# Notebook: editing a nanobody against a bacterial acylphosphatase

The target is a bacterial acylphosphatase, a small enzyme that cleaves acyl phosphates. Every structure and outcome here is computed rather than measured, so experiments could show something different.

Target sequence: MKRFRCYFSGRVQGVGFRFYVERAALGFPGLTGFVRNLADGRVEVVAEAEGPVLDAFLEALRGGDLGRNVRRLEVLEEKATGAFADFRITF

The binder is a nanobody of 124 residues, numbered sequentially along the chain shown.

Starting design: QVQLQESGGGLVQAGGSLRLSCAASGRTDSLYARGWFRQAPGKEREFVAAVDQRPPVFYYADSVKGRFTISRDNAKNTVFLQMNSLKPEDTAVYYCAGWERPRASSFFSNPDYWGKGTQVTVSS

Folding the sequences together gives this model.
Amino acid sequence: MKRFRCYFSGRVQGVGFRFYVERAALGFPGLTGFVRNLADGRVEVVAEAEGPVLDAFLEALRGGDLGRNVRRLEVLEEKATGAFADFRITF
Amino acid sequence: QVQLQESGGGLVQAGGSLRLSCAASGRTDSLYARGWFRQAPGKEREFVAAVDQRPPVFYYADSVKGRFTISRDNAKNTVFLQMNSLKPEDTAVYYCAGWERPRASSFFSNPDYWGKGTQVTVSS
């Protein structure tokens, strides 16, 4: 069980990107966390799952319809805490 | 076949900075990502940072967040690790690593290529 904290830059706000992330997360049972817009124009995704699941989730986001909107992605590995019951859009 | 050559290691006081370089040669167009691992005495080799060759994705271990920055110079087939605010616990052999294939698996494990390593020693 790991946690990724991800920062997406590019054309990622105002284009349905948070819904896109939430839909992708539904394809990964047991993946929990949140997605939100940041004031600086980035989107933050925090996800907890087994390492291979997290990697597949990120590849799904990069390869899907809005993946080409992403100019830059930073991924930070953190300790998982089990803090999330599901995956949600938040504020 | 890809060869990776590290440089820039050395001895530095705590709070100081070092910049590591890793030049790639050979079939460098086959690399999807390059990065850095480190191994302290008596410990397993651990991931530090990586950068993807597609639209750039930058990966960092939590232990180096905000202090280390990976960058690349594609014209020279070189990646860099800028290490700031160094601590004694950063003392390790730093290895350049390369991955040939995009994977569902994490870039935090299973590189296809390794450099020979360069020693970084941070004195208190």

The starting design sits along a target strand running from R71 to E78, and reaches toward a neighboring helix that includes D55, L58 and R62. Most of its contacts come from CDR2. The backbones of binder residues P56 and F58 pair with the target strand at L73 and V75, and framework residue Y60 continues the pairing at V75. Around them, V57 rests against R62 and L73, F58 against R72, and Y59 against V75. D52 forms a salt bridge with R62, and K65 forms one with E78. From CDR3, F108 covers F4 and E77. One feature looks awkward: the binder's D62 lies near the target's E78, and both are negative.

## Trial 1: Y59P

As long as Y59P is included, the binder is predicted to underperform the working design, here the starting design. Y59 is at the end of CDR2, where its ring lies against the target's V75. With proline, the model gives no dependable placement for the residue, so its new contacts cannot be read. A likely reason is the loss of the broad aromatic surface that covers V75. The starting design remains the working design.

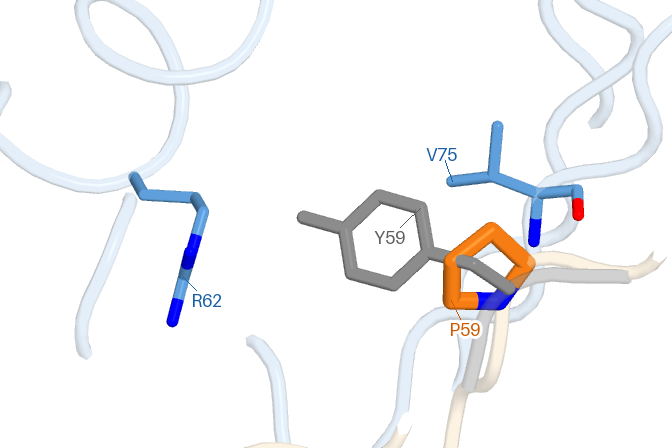
Close-up of Y59P laid onto the earlier design's pose, with the old side chain gray, the new one orange and target residues R62 and V75 blue. Throughout, dashed lines are the polar contacts of just the one model drawn; the text counts only contacts that most of the models share.

## Trial 2: R54L and F108W

Benchmarked against the working design, the R54L, F108W variant is predicted to rank lower for binding. In CDR2, R54 only grazes the target's R62, a neighbor of the same charge. In CDR3, F108 covers F4 and E77. Neither replacement is placed reliably. Tryptophan keeps the aromatic character at 108 but is larger, and may not fit the space phenylalanine uses. The trial cannot separate the two edits, and the working design is unchanged.

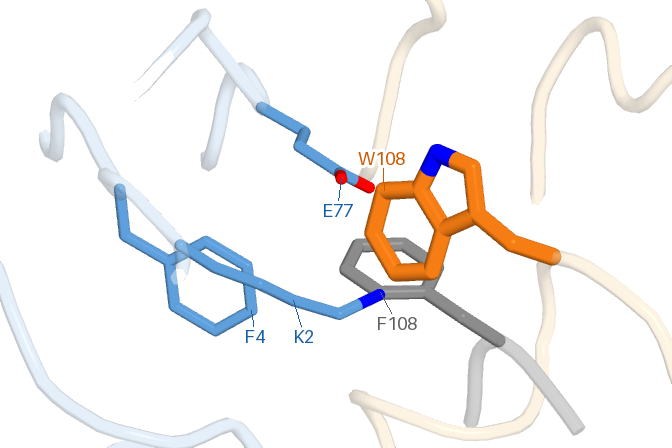
Close-up of F108W, with target residues K2, F4 and E77.

## Trial 3: R103K

Change: R103K. Predicted effect on the binder's hold on the target: tighter. R103, in CDR3, has no lasting contact with the target. K103 comes only lightly against D55, on the target's helix. Elsewhere, the binder's D62 now rests on L76, and K65 forms a salt bridge with E74. Lysine keeps the positive charge, so charge alone does not explain the gain; its slimmer end may settle more easily beside D55. The R103K variant becomes the working design.

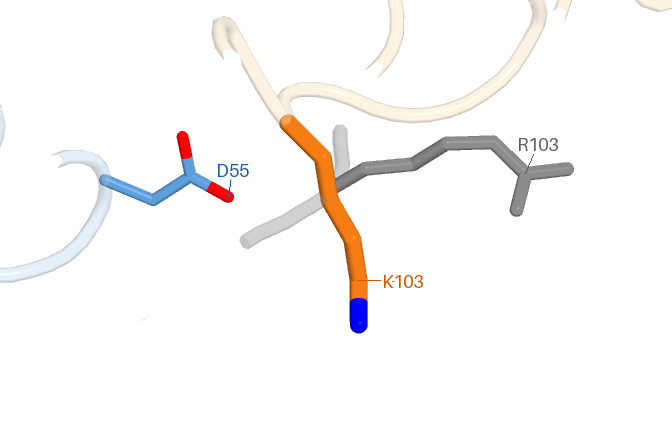
Close-up of R103K, the old binder laid onto the new pose, with target residue D55.

## Trial 4: F108N

Carrying F108N, the binder is predicted to bind worse than the working design. F108 now covers F4, L76 and E77, while N108 makes only slight contact with K2 and E77. P56 regains its backbone pairing with L73, but D62 leaves L76 and S105 leaves K2. The probable reason is that asparagine, small and polar, cannot replace the greasy ring over F4 and L76. The edit is not carried forward.

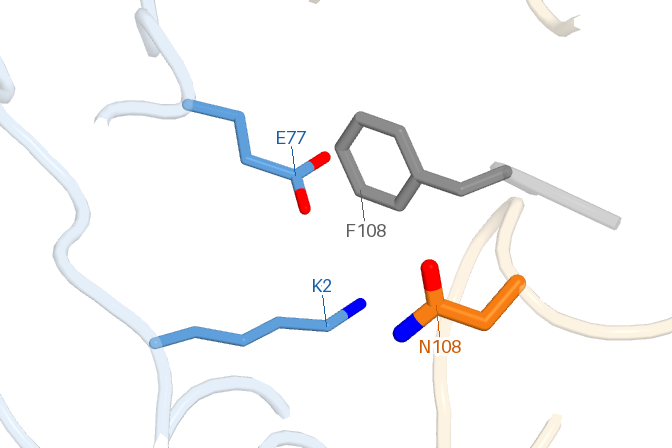
Close-up of F108N, the old binder laid onto the new pose, with target residues K2 and E77.

## Trial 5: F58Y and S105P

As long as F58Y and S105P are included, the binder is expected to fall short of the working design. In CDR2, Y58 keeps the backbone pairing with L73 and V75 and the contact with R72, but loses F58's contact with E74. In CDR3, S105 touches K2 and G51 and hydrogen-bonds to D55; P105 only rests against D55. S106 gains a hydrogen bond to D55, while A104 loses its own, and K65 loses its salt bridge with E74. Proline's side chain cannot hydrogen-bond as serine's can, which may contribute, but the edits' effects cannot be divided. The working design stays.

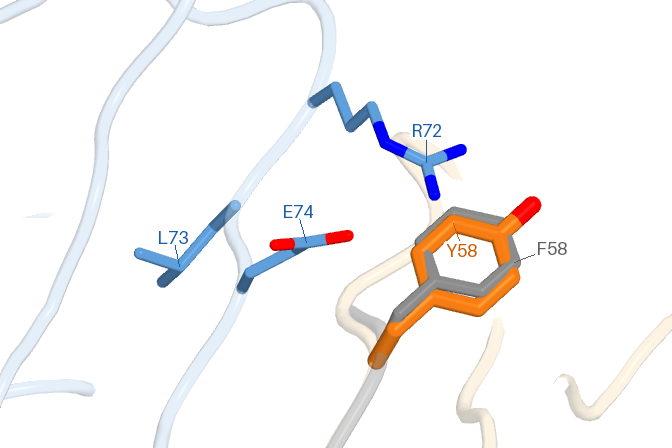
Close-up of F58Y, with target residues R72, L73 and E74.

## Trial 6: Y32V, F58D and F108I

Benchmarked against the working design, the Y32V, F58D, F108I variant is predicted to rank far lower for binding. Y32, in CDR1, lightly touches E59 and R62. F58 lies against R72 and E74 while its backbone pairs with the strand, and F108 covers F4, L76 and E77. None of the three new residues has a dependable modelled position. The edits remove three aromatic rings at once, a plausible cause of so large a drop, though no single edit can be blamed. The working design is kept.

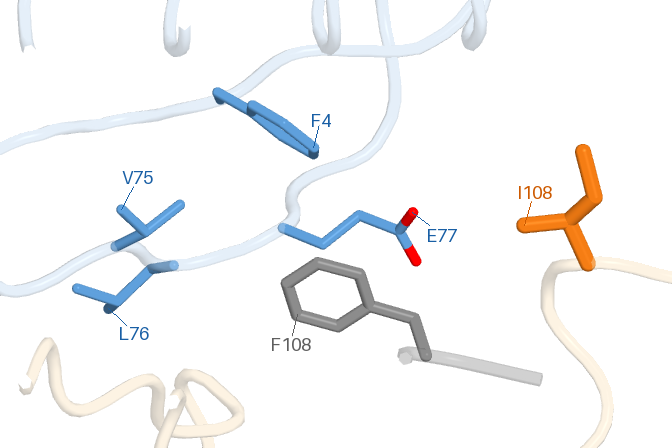
Close-up of F108I laid onto the earlier design's pose, with target residues F4, V75, L76 and E77.

## Trial 7: Y32F and V57N

Change: Y32F and V57N. Predicted effect on the binder's hold: much looser. Y32 makes only light contact with E59 and R62, whereas V57, in CDR2, sits firmly against R62 and L73. Neither new residue is placed with any certainty. Asparagine puts a polar group where valine offers L73 a greasy surface, which may be part of the problem. Y32F changes too, so the cause stays open, and the working design does not move.

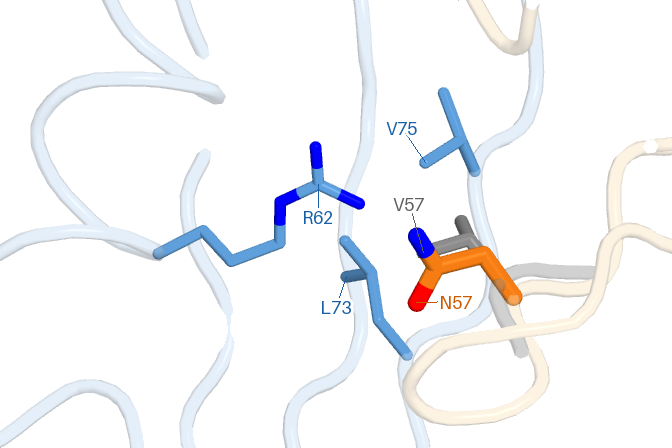
Close-up of V57N, with target residues R62, L73 and V75.

## Trial 8: P56D and P102R

Carrying P56D and P102R, the binder is predicted to bind better than the working design. D56, in CDR2, touches R72 and L73 lightly, much as P56 touches L73. The larger change is in CDR3: P102 has no lasting contact, while R102 lies against E59 and R62 and forms a salt bridge with E59. It also brings its positive charge close to that of R62. Q53 gains a backbone hydrogen bond to R62, while D62 loses L76 and K65 loses E74. The new salt bridge is a reasonable explanation, but P56D may contribute. Both edits enter the working design.

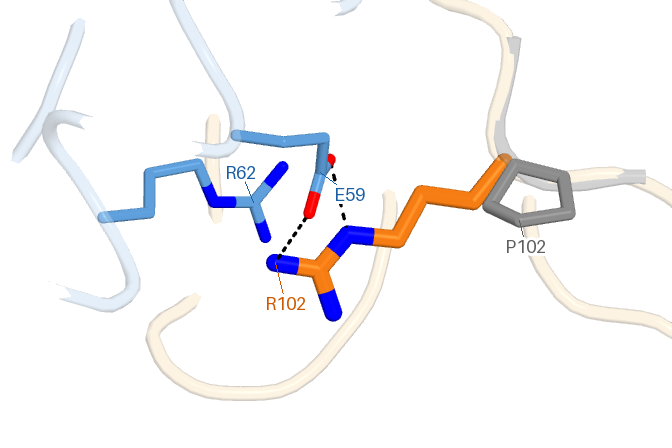
Close-up of P102R, with target residues E59 and R62.

## Trial 9: F108Y

As long as F108Y is included, the binder is predicted to fall far behind the working design. F108 covers F4, L76 and E77; Y108 keeps no lasting contact with the target. D56 gains backbone pairing with L73, but A104 leaves F4 and S105 loses a hydrogen bond to D55. Tyrosine differs from phenylalanine by a single hydroxyl, so this spot probably tolerates little added polarity or size. The working design keeps F108.

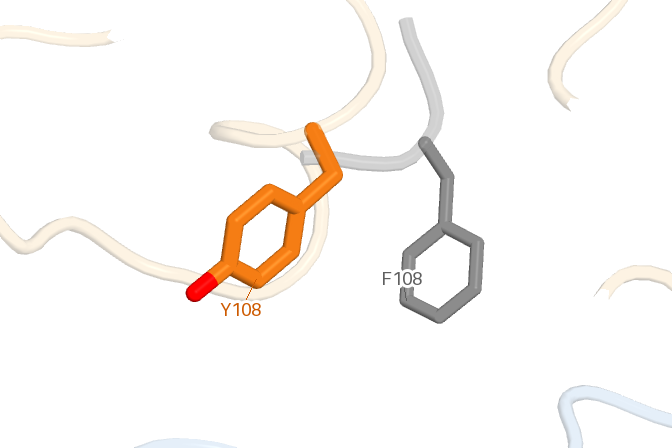
Close-up of F108Y, the old binder laid onto the new pose, with no target residue close enough to be drawn.

## Trial 10: Y32D and K103R

Benchmarked against the working design, the Y32D, K103R variant is predicted to rank lower for binding. Y32 now hydrogen-bonds to R62, and D32 has no lasting contact, even though its charge is opposite to arginine's. K103 and R103 both touch D55 only lightly. Q53 loses its hydrogen bond to R62, A104 loses its contacts with F4 and D55, and R54 comes near R62 with the same charge. Losing the tyrosine's hydrogen bond may matter, but the edits are not separated. Neither is kept.

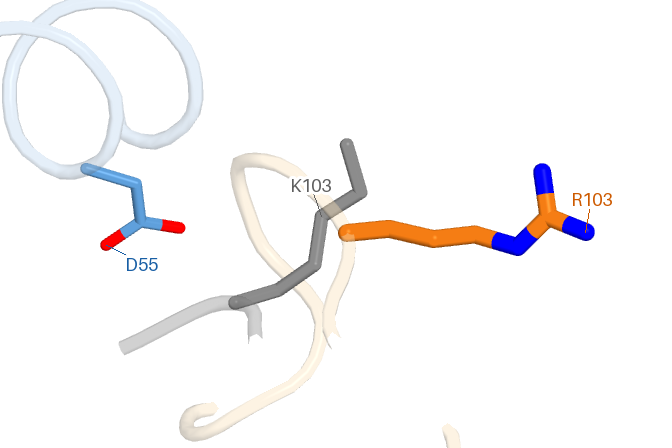
Close-up of K103R, with target residue D55.

## Trial 11: P55E

Change: P55E. Predicted effect on the binder's hold: tighter. P55, in CDR2, brushes R62, V70 and R71. E55 instead forms a salt bridge with R62. D56 also gains backbone pairing with L73, while Q53 loses its hydrogen bond to R62 and F108 loses L76. The likely reason is charge: a negative side chain suits this positively charged patch better than an uncharged proline. P55E joins the working design.

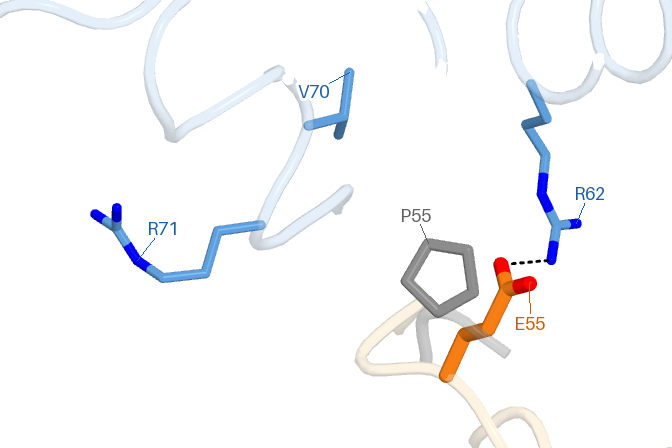
Close-up of P55E, with target residues R62, V70 and R71.

## Trial 12: S105R

Carrying S105R, the binder is predicted to bind worse than the working design. S105 rests on G51 and hydrogen-bonds to D55 through its backbone and again beyond it. R105 lies against D55 but shows neither hydrogen bond. A104 also loses F4 and its backbone hydrogen bond to D55, while Y60 gains contact with L76 and backbone pairing with E77. Arginine's bulk probably disturbs a close fit that small serine allows. S105 remains in the working design.

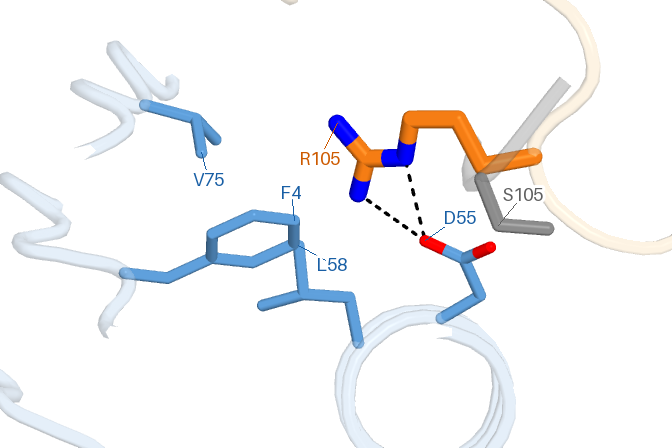
Close-up of S105R, the old binder laid onto the new pose, with target residues F4, D55, L58 and V75.

## Trial 13: F58I and Y59L

As long as F58I and Y59L are included, the binder is predicted to do far worse than the working design. F58 lies against R72 and pairs through its backbone with L73 and V75, and Y59 covers V75. Neither new side chain is placed reliably. Both replacements are greasy, so greasiness alone seems insufficient; the missing aromatic rings are the likelier cause. How much each edit costs is unknown, and the working design is retained.

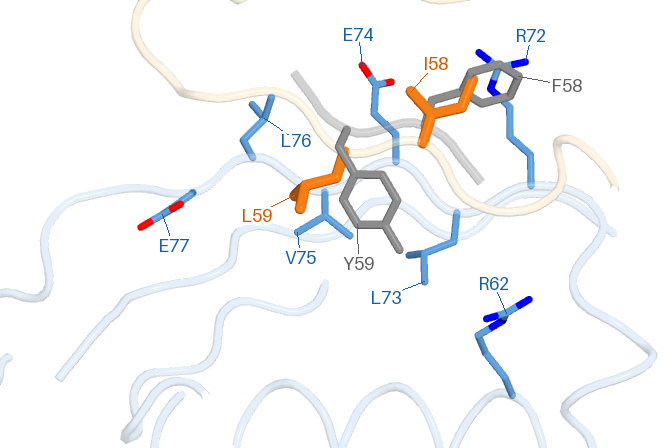
Close-up of F58I and Y59L, with target residues R62, R72, L73, E74, V75, L76 and E77.

## Trial 14: E100L and A104P

Benchmarked against the working design, the E100L, A104P variant is predicted to rank higher for binding. Position 100, in CDR3, has no lasting target contact before or after. A104 rests on F4 and has a backbone hydrogen bond to D55; P104 gives up that bond but lies against F4, D55 and L58. Elsewhere, D52 loses its salt bridge with R62, and R102 loses its packing against E59. Proline's larger greasy surface may outweigh these losses, although E100L could also contribute. Both edits are carried forward.

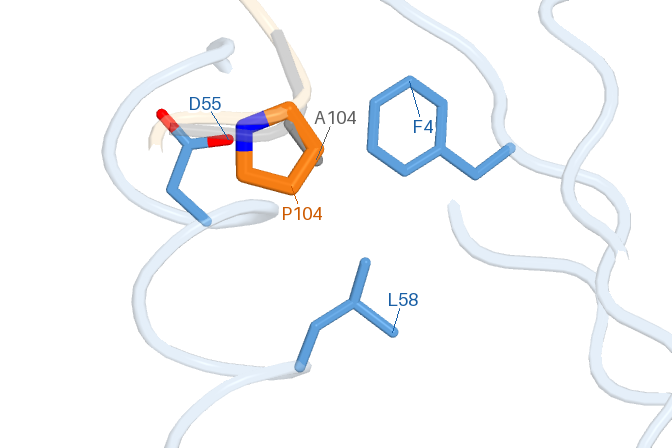
Close-up of A104P, with target residues F4, D55 and L58.

## Trial 15: F58W

Change: F58W. Predicted effect on the binder's hold: looser. W58 keeps every contact listed for F58: it lies against R72, and its backbone pairs with L73 and V75. The contacts therefore do not explain the result. Tryptophan's greater size may strain the fit, but that is only a guess. The working design keeps F58.

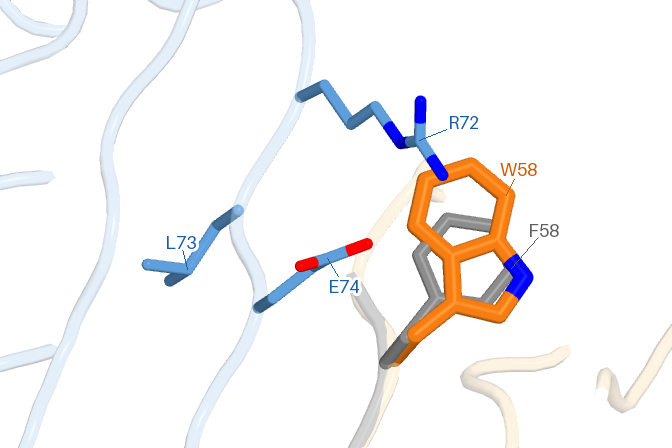
Close-up of F58W, with target residues R72, L73 and E74.

## Trial 16: V57I, S106L and F107I

Carrying V57I, S106L and F107I, the binder is predicted to bind better than the working design. V57 and I57 both rest on L73, while positions 106 and 107, in CDR3, have no lasting target contact before or after. Nearby, K103 now lies against D55 and F108 gains V75, though K65 comes close to R42, which has the same charge. Isoleucine offers L73 slightly more greasy surface, a possible help, but the three edits cannot be told apart. All three enter the working design.

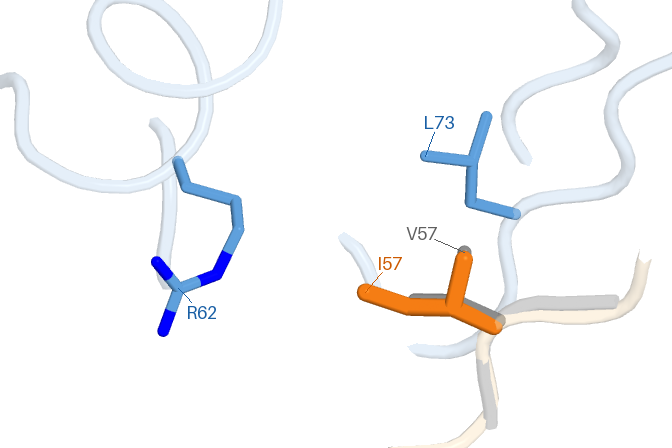
Close-up of V57I, with target residues R62 and L73.

## The final design

The variant from trial 16 is the overall best, and is predicted to bind far better than the starting design.

Final design: QVQLQESGGGLVQAGGSLRLSCAASGRTDSLYARGWFRQAPGKEREFVAAVDQREDIFYYADSVKGRFTISRDNAKNTVFLQMNSLKPEDTAVYYCAGWLRRKPSLIFSNPDYWGKGTQVTVSS

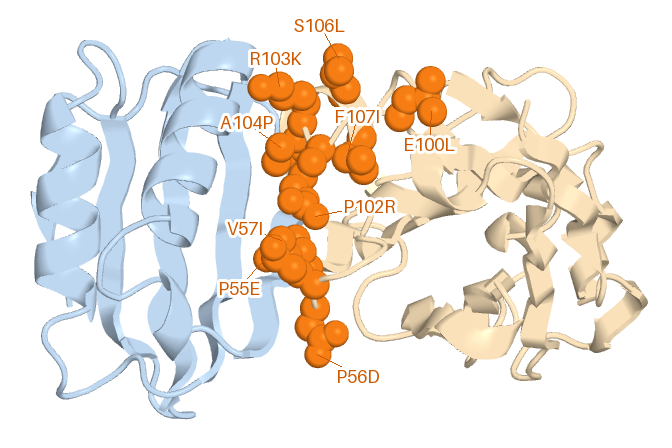
The whole final complex, with the target pale blue, the binder pale orange, and the side chains that differ from the start shown as orange spheres.

## What this target wants from a binder

The predictions favor a CDR2 that pairs its backbone with the target strand at L73 and V75 and keeps aromatic rings at 58 and 59. At 58, phenylalanine is preferred to every replacement tried, although only tryptophan is tested alone. At 59, proline alone is unfavorable, and leucine appears only in a poor pair. Position 57 seems to want a greasy, branched side chain against L73, with asparagine a poor choice, but every edit there comes with others. At 55, glutamate is favored on its own, facing R62.

In CDR3, F108 is the most sharply defined position. It covers F4, L76 and E77, and finally V75 too. Asparagine and tyrosine each do worse alone, and tryptophan and isoleucine do worse in combinations. Position 105 favors a small serine that can hydrogen-bond to D55; arginine alone is worse. Lysine at 103 is favored over arginine near D55. Proline at 104 and arginine at 102 look useful, against F4 and L58 and near E59 respectively, but each arrives with another edit. Y32 is best left alone for now, since its replacements appear only in poorer combinations.

The predictions advise against trading these aromatic rings for small, polar or merely greasy side chains, and against crowding S105. Like charges also deserve attention: D62 near E78, R102 near R62 and K65 near R42 all remain in the final model, and no trial tests whether relieving them would help.